Student: What surface does the binder cover? The target is a universal stress protein family member from Syntrophobacteraceae.

Target sequence: MERIVVTVSDEGMEALGALARGISLARRIGARLYVLSLERPGSRAAGASSRLFSVGDEVAERMQMLIEGARADGVSVDIHISEGSYEEALVRFCREYRVTLWIVGIPDKHRRDHHEALMRIHKIRARLGCAVEIVHPKRTMGPTEED

Starting minibinder: MTEGEVLAELRRELGELGEIEARLKAYAERFRDDPEEARRIESLLGLSAFGQERHREFIERLVRSRSVRRGERRVRFFRRFLRKLRRAAARFRR

Co-folded model of the target and the binder:
């Protein structure tokens, strides 16, 4: 059985695409879906909750809608929250849960952090024993329009 | 519920979502000179559009899948979503 992990971290719009892709695939092939929320250092120190549980956050609401919809469709979705090093948390998670596929979104190619995100994914991929799928953003994506 | 009843309810919910969207667009025009409120309304419009797309996709799948039980869960899920969106939109009514 395939066990898919979708990572959610700093940039919500990238994570939305990755989550939608992960749900679509899990529905088609009967995979188990994990959503791993990787908290920024300091976010919780400010009293902020996980991005997935932030009340009134548009991205959080869209993610919750996707997750609840997937569960209504019969997709097994488990949510995990982790703090600390992004790379170490993900490697540990993939080993512990025997993940077979990691799905991750990257920032738009025009963003300053695009290259860093790719390098981070490449570094982590070298330490994983599973497949990795990178989800690219859509060119005209905005808050009011989503495919 | 029967398959036909589920489908009718899902289509009714889609219509309700369209009504909320129309209301939000009117609010966006009313508050266009208030950047904070305009941004909040734009966020709700995005959520509404996103919800409509997911709702249509599910209706298409239901027509193919014929699963009454999954349809009933979706009816309840979308009803909860509509309630949240309607409550959020209500603060702009005044």
């Amino acid at each position: 059985m395939e066990r898919i992990v979708v990572t959610v971290s700093d940039e919500g719009m990238e994570a939305l695409g990755a989550l939608a892709r992960g749900i679509s695939l899990a529905r088609r092939i009967g995979a188990r879906l994990y959503v791993l929320s990787l908290e920024r250092p300091g976010s919780r120190a400010a009293g902020a909750s996980s991005r997935l549980f932030s009340v009134g956050d548009e991205v959080a609401e869209r993610m919750q809608m996707l997750i609840e919809g997937a569960r209504a469709d019969g997709v097994s979705v488990d949510i995990h929250i982790s703090e600390g090093s992004y790379e170490e948390a993900l490697v540990r998670f993939c080993r512990e849960y025997r993940v077979t596929l990691w799905i991750v979104g990257i920032p738009d190619k025009h963003r300053r952090d695009h290259h860093e995100a790719l390098m981070r994914i490449h570094k982590i991929r070298a330490r994983l024993g599973c497949a990795v799928e990178i989800v690219h953003p859509k060119r005209t994506m905005g808050p009011t329009e989503e495919d | 519920m029967t398959e036909g009843e589920v489908l009718a309810e899902l289509r009714r919910e889609l219509g309700e979502l369209g009504e909320i969207e129309a209301r939000l667009k009117a609010y966006a025009e009313r508050f266009r000179d208030d950047p904070e409120e305009a941004r909040r309304i734009e966020s709700l419009l995005g959520l509404s559009a996103f919800g409509q797309e997911r709702h249509r996709e599910f209706i298409e799948r239901l027509v193919r899948s014929r699963s009454v039980r999954r349809g009933e869960r979706r009816v309840r899920f979308f009803r909860r979503f509509l309630r949240k969106l309607r409550r959020a939109a209500a603060r702009f009514r005044r």

Tutor: Its second and third helices lie mainly along one target helix, where greasy Met65 and Leu66 and small Gly69 and Ala72 sit among charged Glu58, Glu61, Arg62, Glu68 and Asp73. All structures and binding effects here are computed, not measured. Each round mutates the baseline, the best binder so far.

Student: Binder Arg74 touches target Gly69 and Ala72 and salt-bridges Asp73. Would Arg74→Tyr be worth ordering?

Tutor: Predicted binding improves greatly, making this the baseline. Tyrosine loses the bridge but lies against target Glu68, Gly69 and Ala72, while binder Arg73 gains a bridge to Glu68. Small target residues probably leave room for a flat ring.

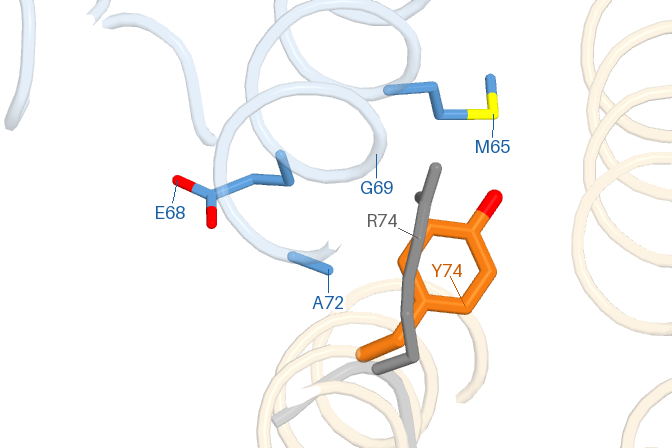
Arg74→Tyr near target Glu68, Gly69 and Ala72, with the old side chain gray, the new orange and target residues blue. Here and below, any dashes link polar atoms that lie close in one sampled model; only those that persist from model to model count as bonds in the text.

Student: Binder Arg61 salt-bridges target Asp73 but sits near the target's like-charged Arg27. Would binding suffer with Arg61→Leu?

Tutor: Yes, badly, the model predicts, and no reliable pose emerges. The bridge probably outweighs the repulsion.

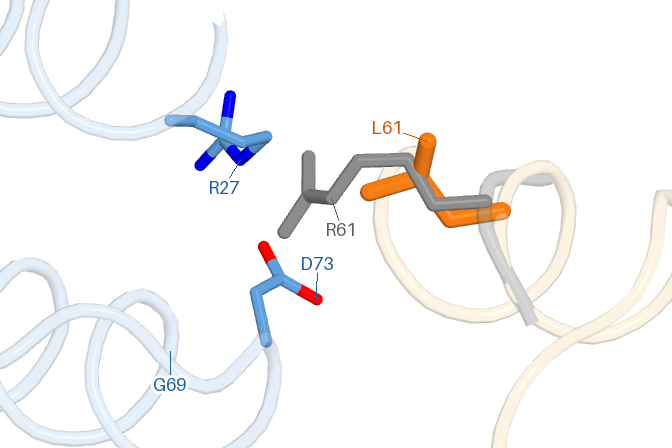
Arg61→Leu near target Arg27 and Asp73, overlaid on the earlier pose.

Student: Binder Tyr74 rests on target Glu68, Gly69 and Ala72. Which way does Tyr74→Trp push binding?

Tutor: Upward, in the prediction, so tryptophan joins the baseline. It covers Glu68 and Gly69 but leaves Ala72, and binder Arg54 now touches target Met65. The broader ring may fit this shallow surface better.

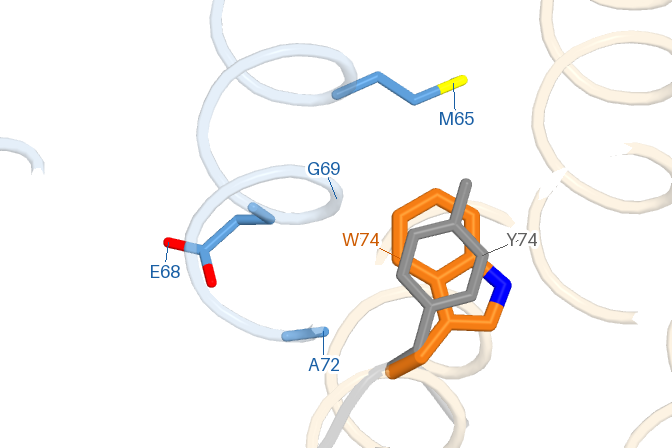
Tyr74→Trp near target Glu68, Gly69 and Ala72.

Student: Binder Phe50 nestles against target Arg62, Met65 and Leu66. True or false: Phe50→Tyr weakens binding?

Tutor: True, predicted binding falls sharply. Tyrosine keeps the same partners, so contacts don't explain it. Perhaps its hydroxyl is awkward to bury.

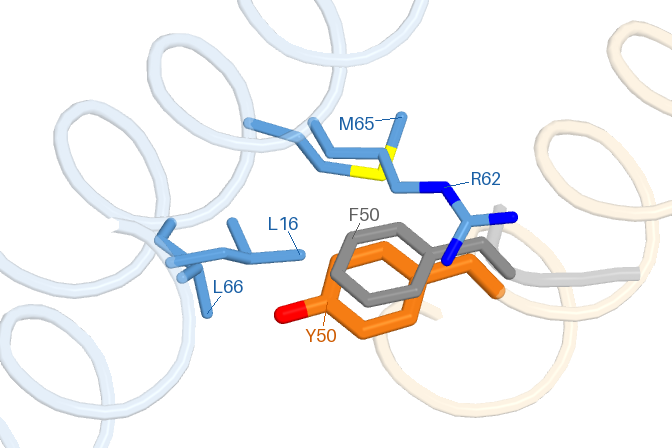
Phe50→Tyr near target Arg62, Met65 and Leu66.

Student: Binder Arg54 touches target Met65, and Trp74 covers target Glu68 and Gly69. Gain, loss or no change from Arg54→Gln with Trp74→Tyr?

Tutor: A predicted loss. Glutamine touches target Met65 and Leu66, and tyrosine touches Gly69 and Ala72. Giving up tryptophan may be the cost, given their earlier comparison, but this round isolates neither mutation.

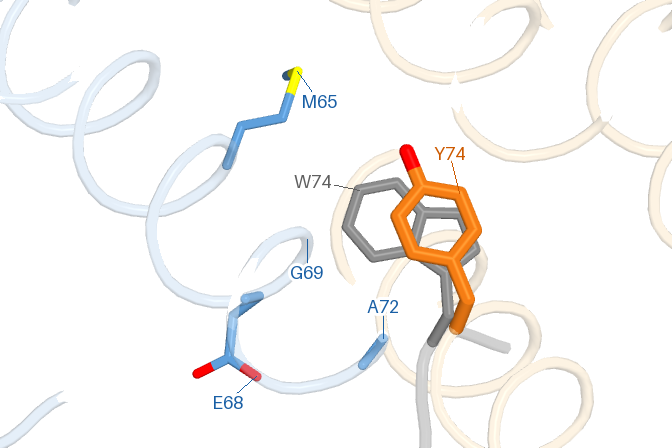
Trp74→Tyr near target Glu68, Gly69 and Ala72.

Student: Binder Lys84 salt-bridges target Glu61. Does the Lys84→Ala variant hold on more tightly?

Tutor: Seemingly not; its modelled grip loosens greatly. Alanine makes no lasting target contact, suggesting that the charge pair matters.

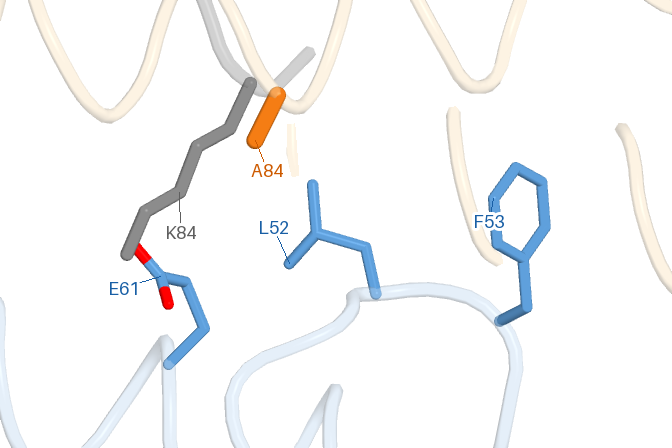
Lys84→Ala near target Glu61.

Student: Back to binder Phe50, against target Arg62, Met65 and Leu66. Should I expect better or worse binding from Phe50→Leu?

Tutor: Much worse, with no trustworthy pose predicted. Leucine is greasy too, but probably cannot replace the ring's flat surface.

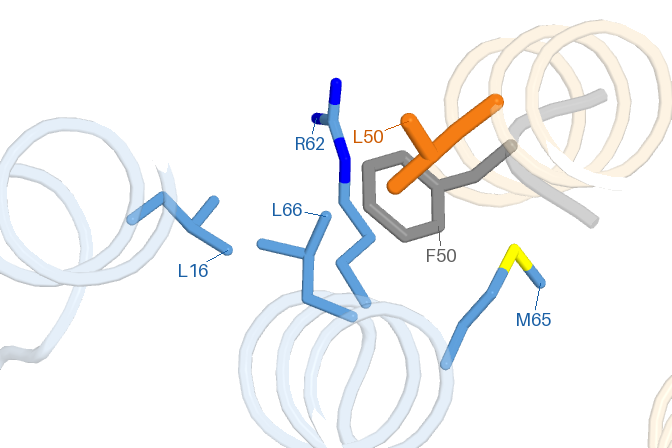
Phe50→Leu near target Arg62, Met65 and Leu66.

Student: Binder Gly51 only grazes target Met65. Would Gly51→Tyr hurt binding?

Tutor: Yes, severely, by prediction. Tyrosine rests on Met65, and binder Arg80 gains a bridge to target Glu68. But binder Gly46 loses its backbone hydrogen bond to target Arg62, and binder Phe58 and Arg61 lose packing against target Ala72 and Asp73, respectively. So much bulk may wedge the helix away.

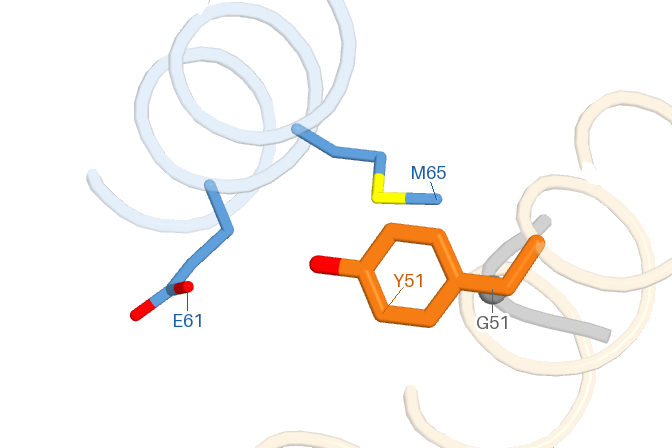
Gly51→Tyr near target Glu61 and Met65.

Student: Binder Arg70 touches target Ala72 and Asp73, hydrogen-bonding to the latter's backbone. Where does Arg70→Glu send binding?

Tutor: Steeply downward in the model, which finds no dependable pose. Glutamate cannot donate that hydrogen bond and probably repels Asp73.

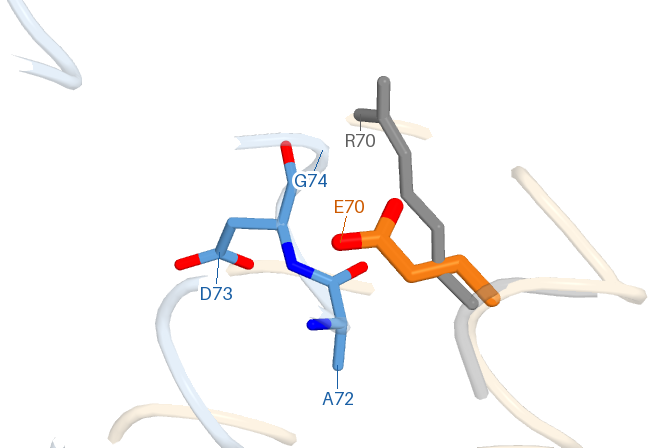
Arg70→Glu near target Ala72 and Asp73, overlaid on the earlier pose.

Student: True or false: Phe50→Ile, replacing the ring against target Arg62, Met65 and Leu66, makes a weaker binder?

Tutor: True, far weaker as computed, and its placement is uncertain. A branched side chain seems a poor substitute for the ring.

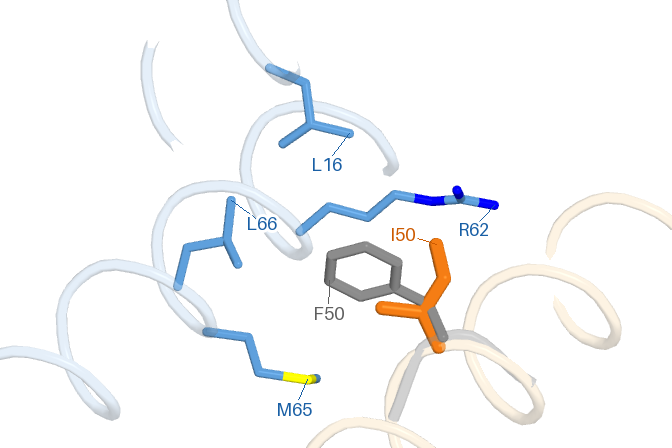
Phe50→Ile near target Arg62, Met65 and Leu66, overlaid on the earlier pose.

Student: Phe50's partners include the target's positively charged Arg62. Gain or loss from Phe50→Glu?

Tutor: A large predicted loss. Glutamate touches only target Met65 and forms no bridge to Arg62. This spot apparently favors nonpolar packing over charge.

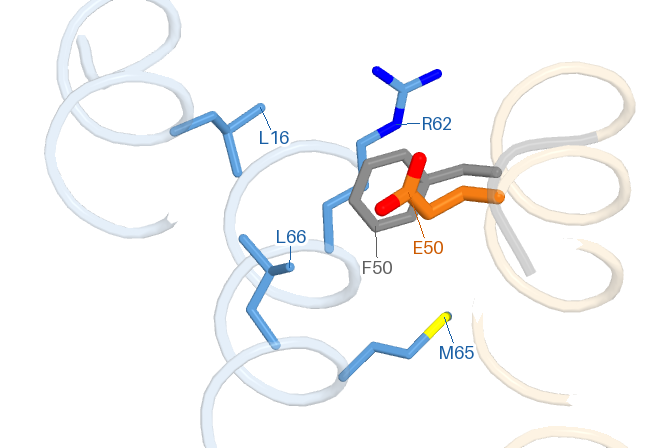
Phe50→Glu near target Arg62, Met65 and Leu66.

Student: Binder Leu85 has no consistent target contact. Does Leu85→Met tighten the hold?

Tutor: Seemingly not; the predicted grip stays similar, and the baseline keeps leucine. Methionine makes no stable contact either, which probably explains it.

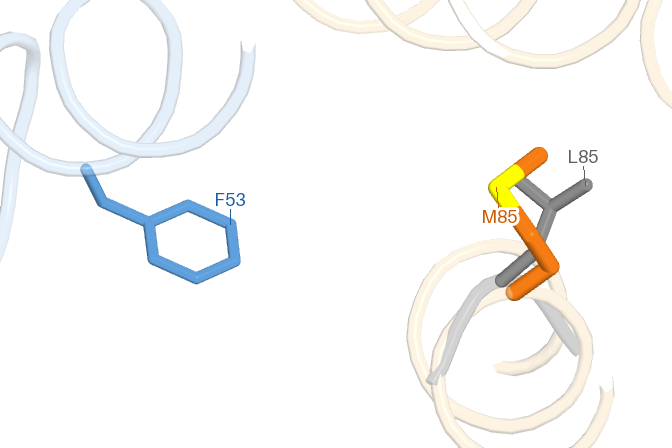
Leu85→Met with target Phe53.

Student: Suppose I order Phe50→Trp, enlarging the ring against target Arg62, Met65 and Leu66. Better or worse?

Tutor: Far worse, the model says. Tryptophan keeps Met65 and Leu66 but loses Arg62, and the binder shifts. It is probably too large here.

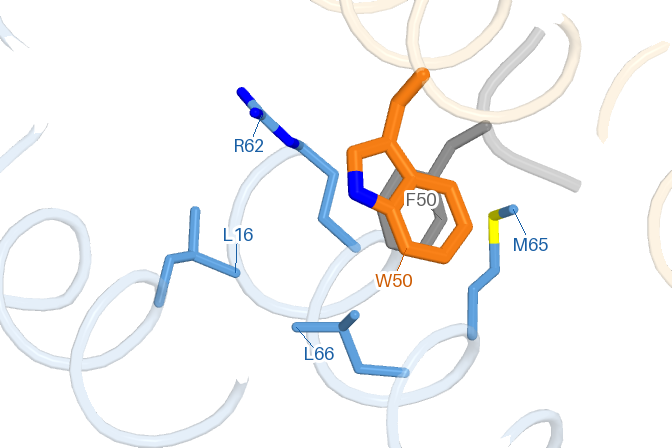
Phe50→Trp near target Arg62, Met65 and Leu66.

Student: Binder Arg73 bridges to target Glu68 and touches Ala72 and the like-charged Arg71. Would binding suffer from Arg73→Tyr?

Tutor: Yes, heavily, in the prediction, leaving no credible pose. Losing the bridge likely costs more than relieving the repulsion saves.

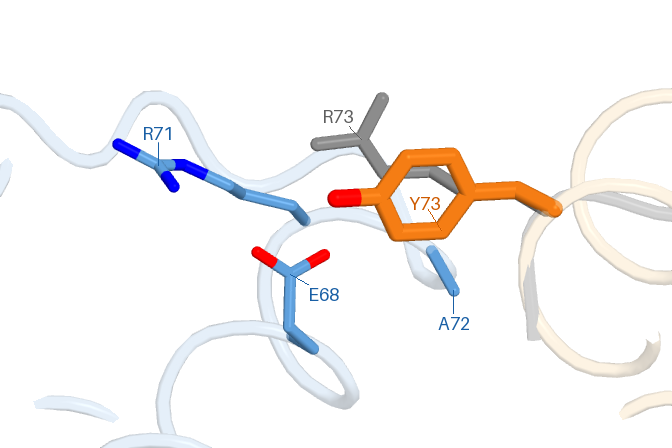
Arg73→Tyr near target Glu68, Arg71 and Ala72, overlaid on the earlier pose.

Student: Binder Gly51 skims target Met65, and binder Arg54 leans on it. Which way do Gly51→Ala and Arg54→Gln together move binding?

Tutor: Upward, as modelled, and both enter the baseline. Each new residue touches Met65. Alanine may fill a gap too small for tyrosine and steady the helix, but neither mutation appears alone, so the credit belongs to the pair.

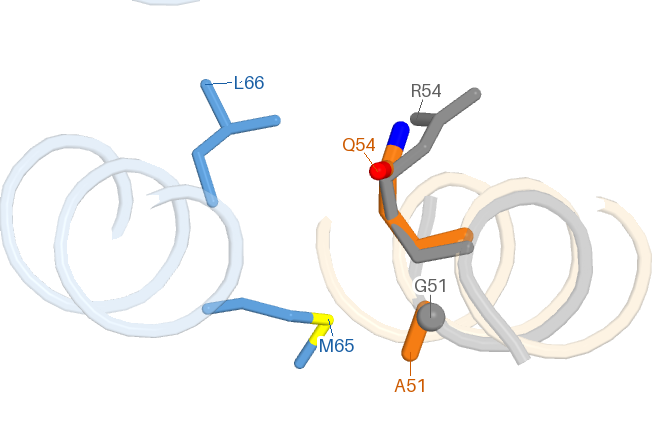
Gly51→Ala and Arg54→Gln near target Met65 and Leu66.

Student: In this baseline, Phe50 still meets target Arg62, Met65 and Leu66. True or false: Phe50→Ile weakens binding now?

Tutor: True, predicted binding drops sharply, without a convincing pose. The new neighbors apparently don't compensate for the missing ring.

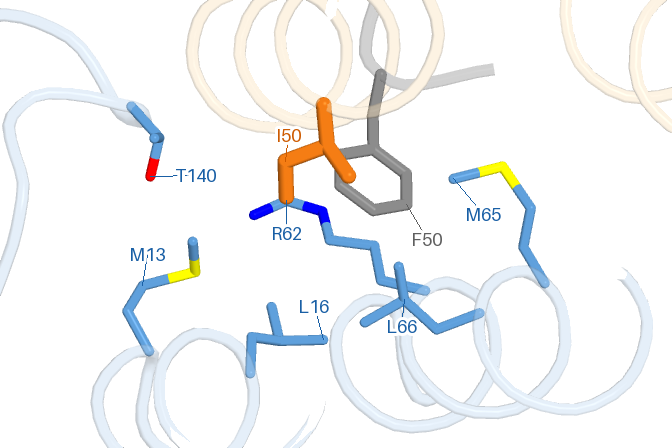
Phe50→Ile near target Arg62, Met65 and Leu66.

Student: And Phe50→Leu, against those same partners: gain, loss or no change?

Tutor: A large computed loss, again with no settled pose. Being hydrophobic seems insufficient without phenylalanine's shape.

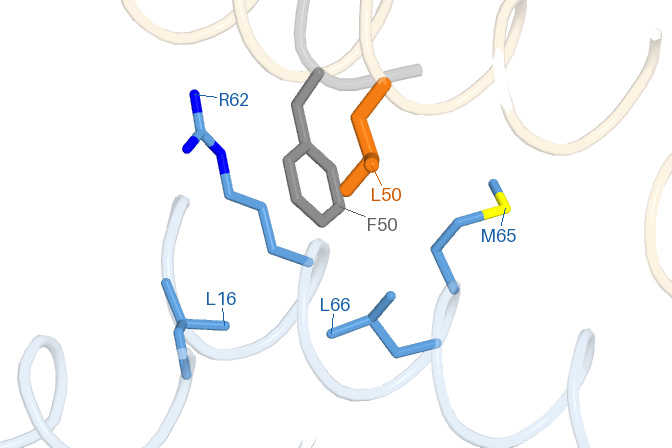
Phe50→Leu near target Arg62, Met65 and Leu66.

Student: Which design comes out best overall?

Tutor: The one carrying Gly51→Ala, Arg54→Gln and Arg74→Trp. It is predicted to bind far better than the start, with a confidently modelled interface.

Final sequence: MTEGEVLAELRRELGELGEIEARLKAYAERFRDDPEEARRIESLLGLSAFAQEQHREFIERLVRSRSVRRGERWVRFFRRFLRKLRRAAARFRR

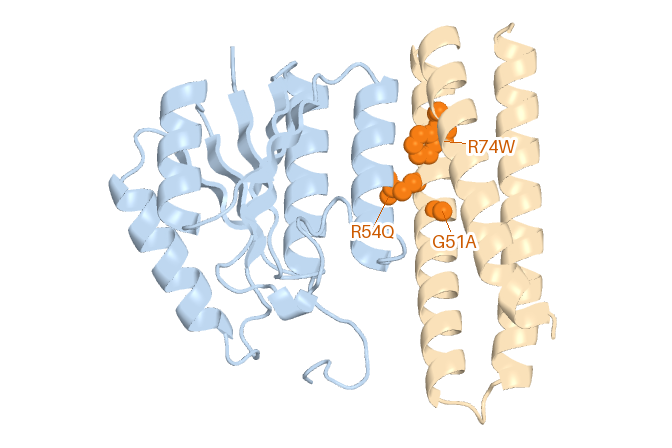
The final complex, with the target pale blue, the binder pale orange and side chains that differ from the start as orange spheres.

Student: So what does this target want from a binder?

Tutor: The predictions favor nonpolar packing around target Met65, bordered by positive charges. Keep binder Phe50 against target Arg62, Met65 and Leu66. Give binder position 74 a broad ring, preferably tryptophan, over target Glu68 and Gly69. Binder Ala51 and Gln54 are favored as a pair. Binder Phe77, Phe78 and Phe81 also touch Met65, though no round tests them.

Around the edge, the predictions favor keeping binder Arg61 and Arg70 at target Asp73, binder Arg73 at target Glu68, and binder Lys84 at target Glu61. Avoid removing or reversing those charges, putting a bulky ring at position 51, or replacing Phe50, where even close relatives fare much worse in the model.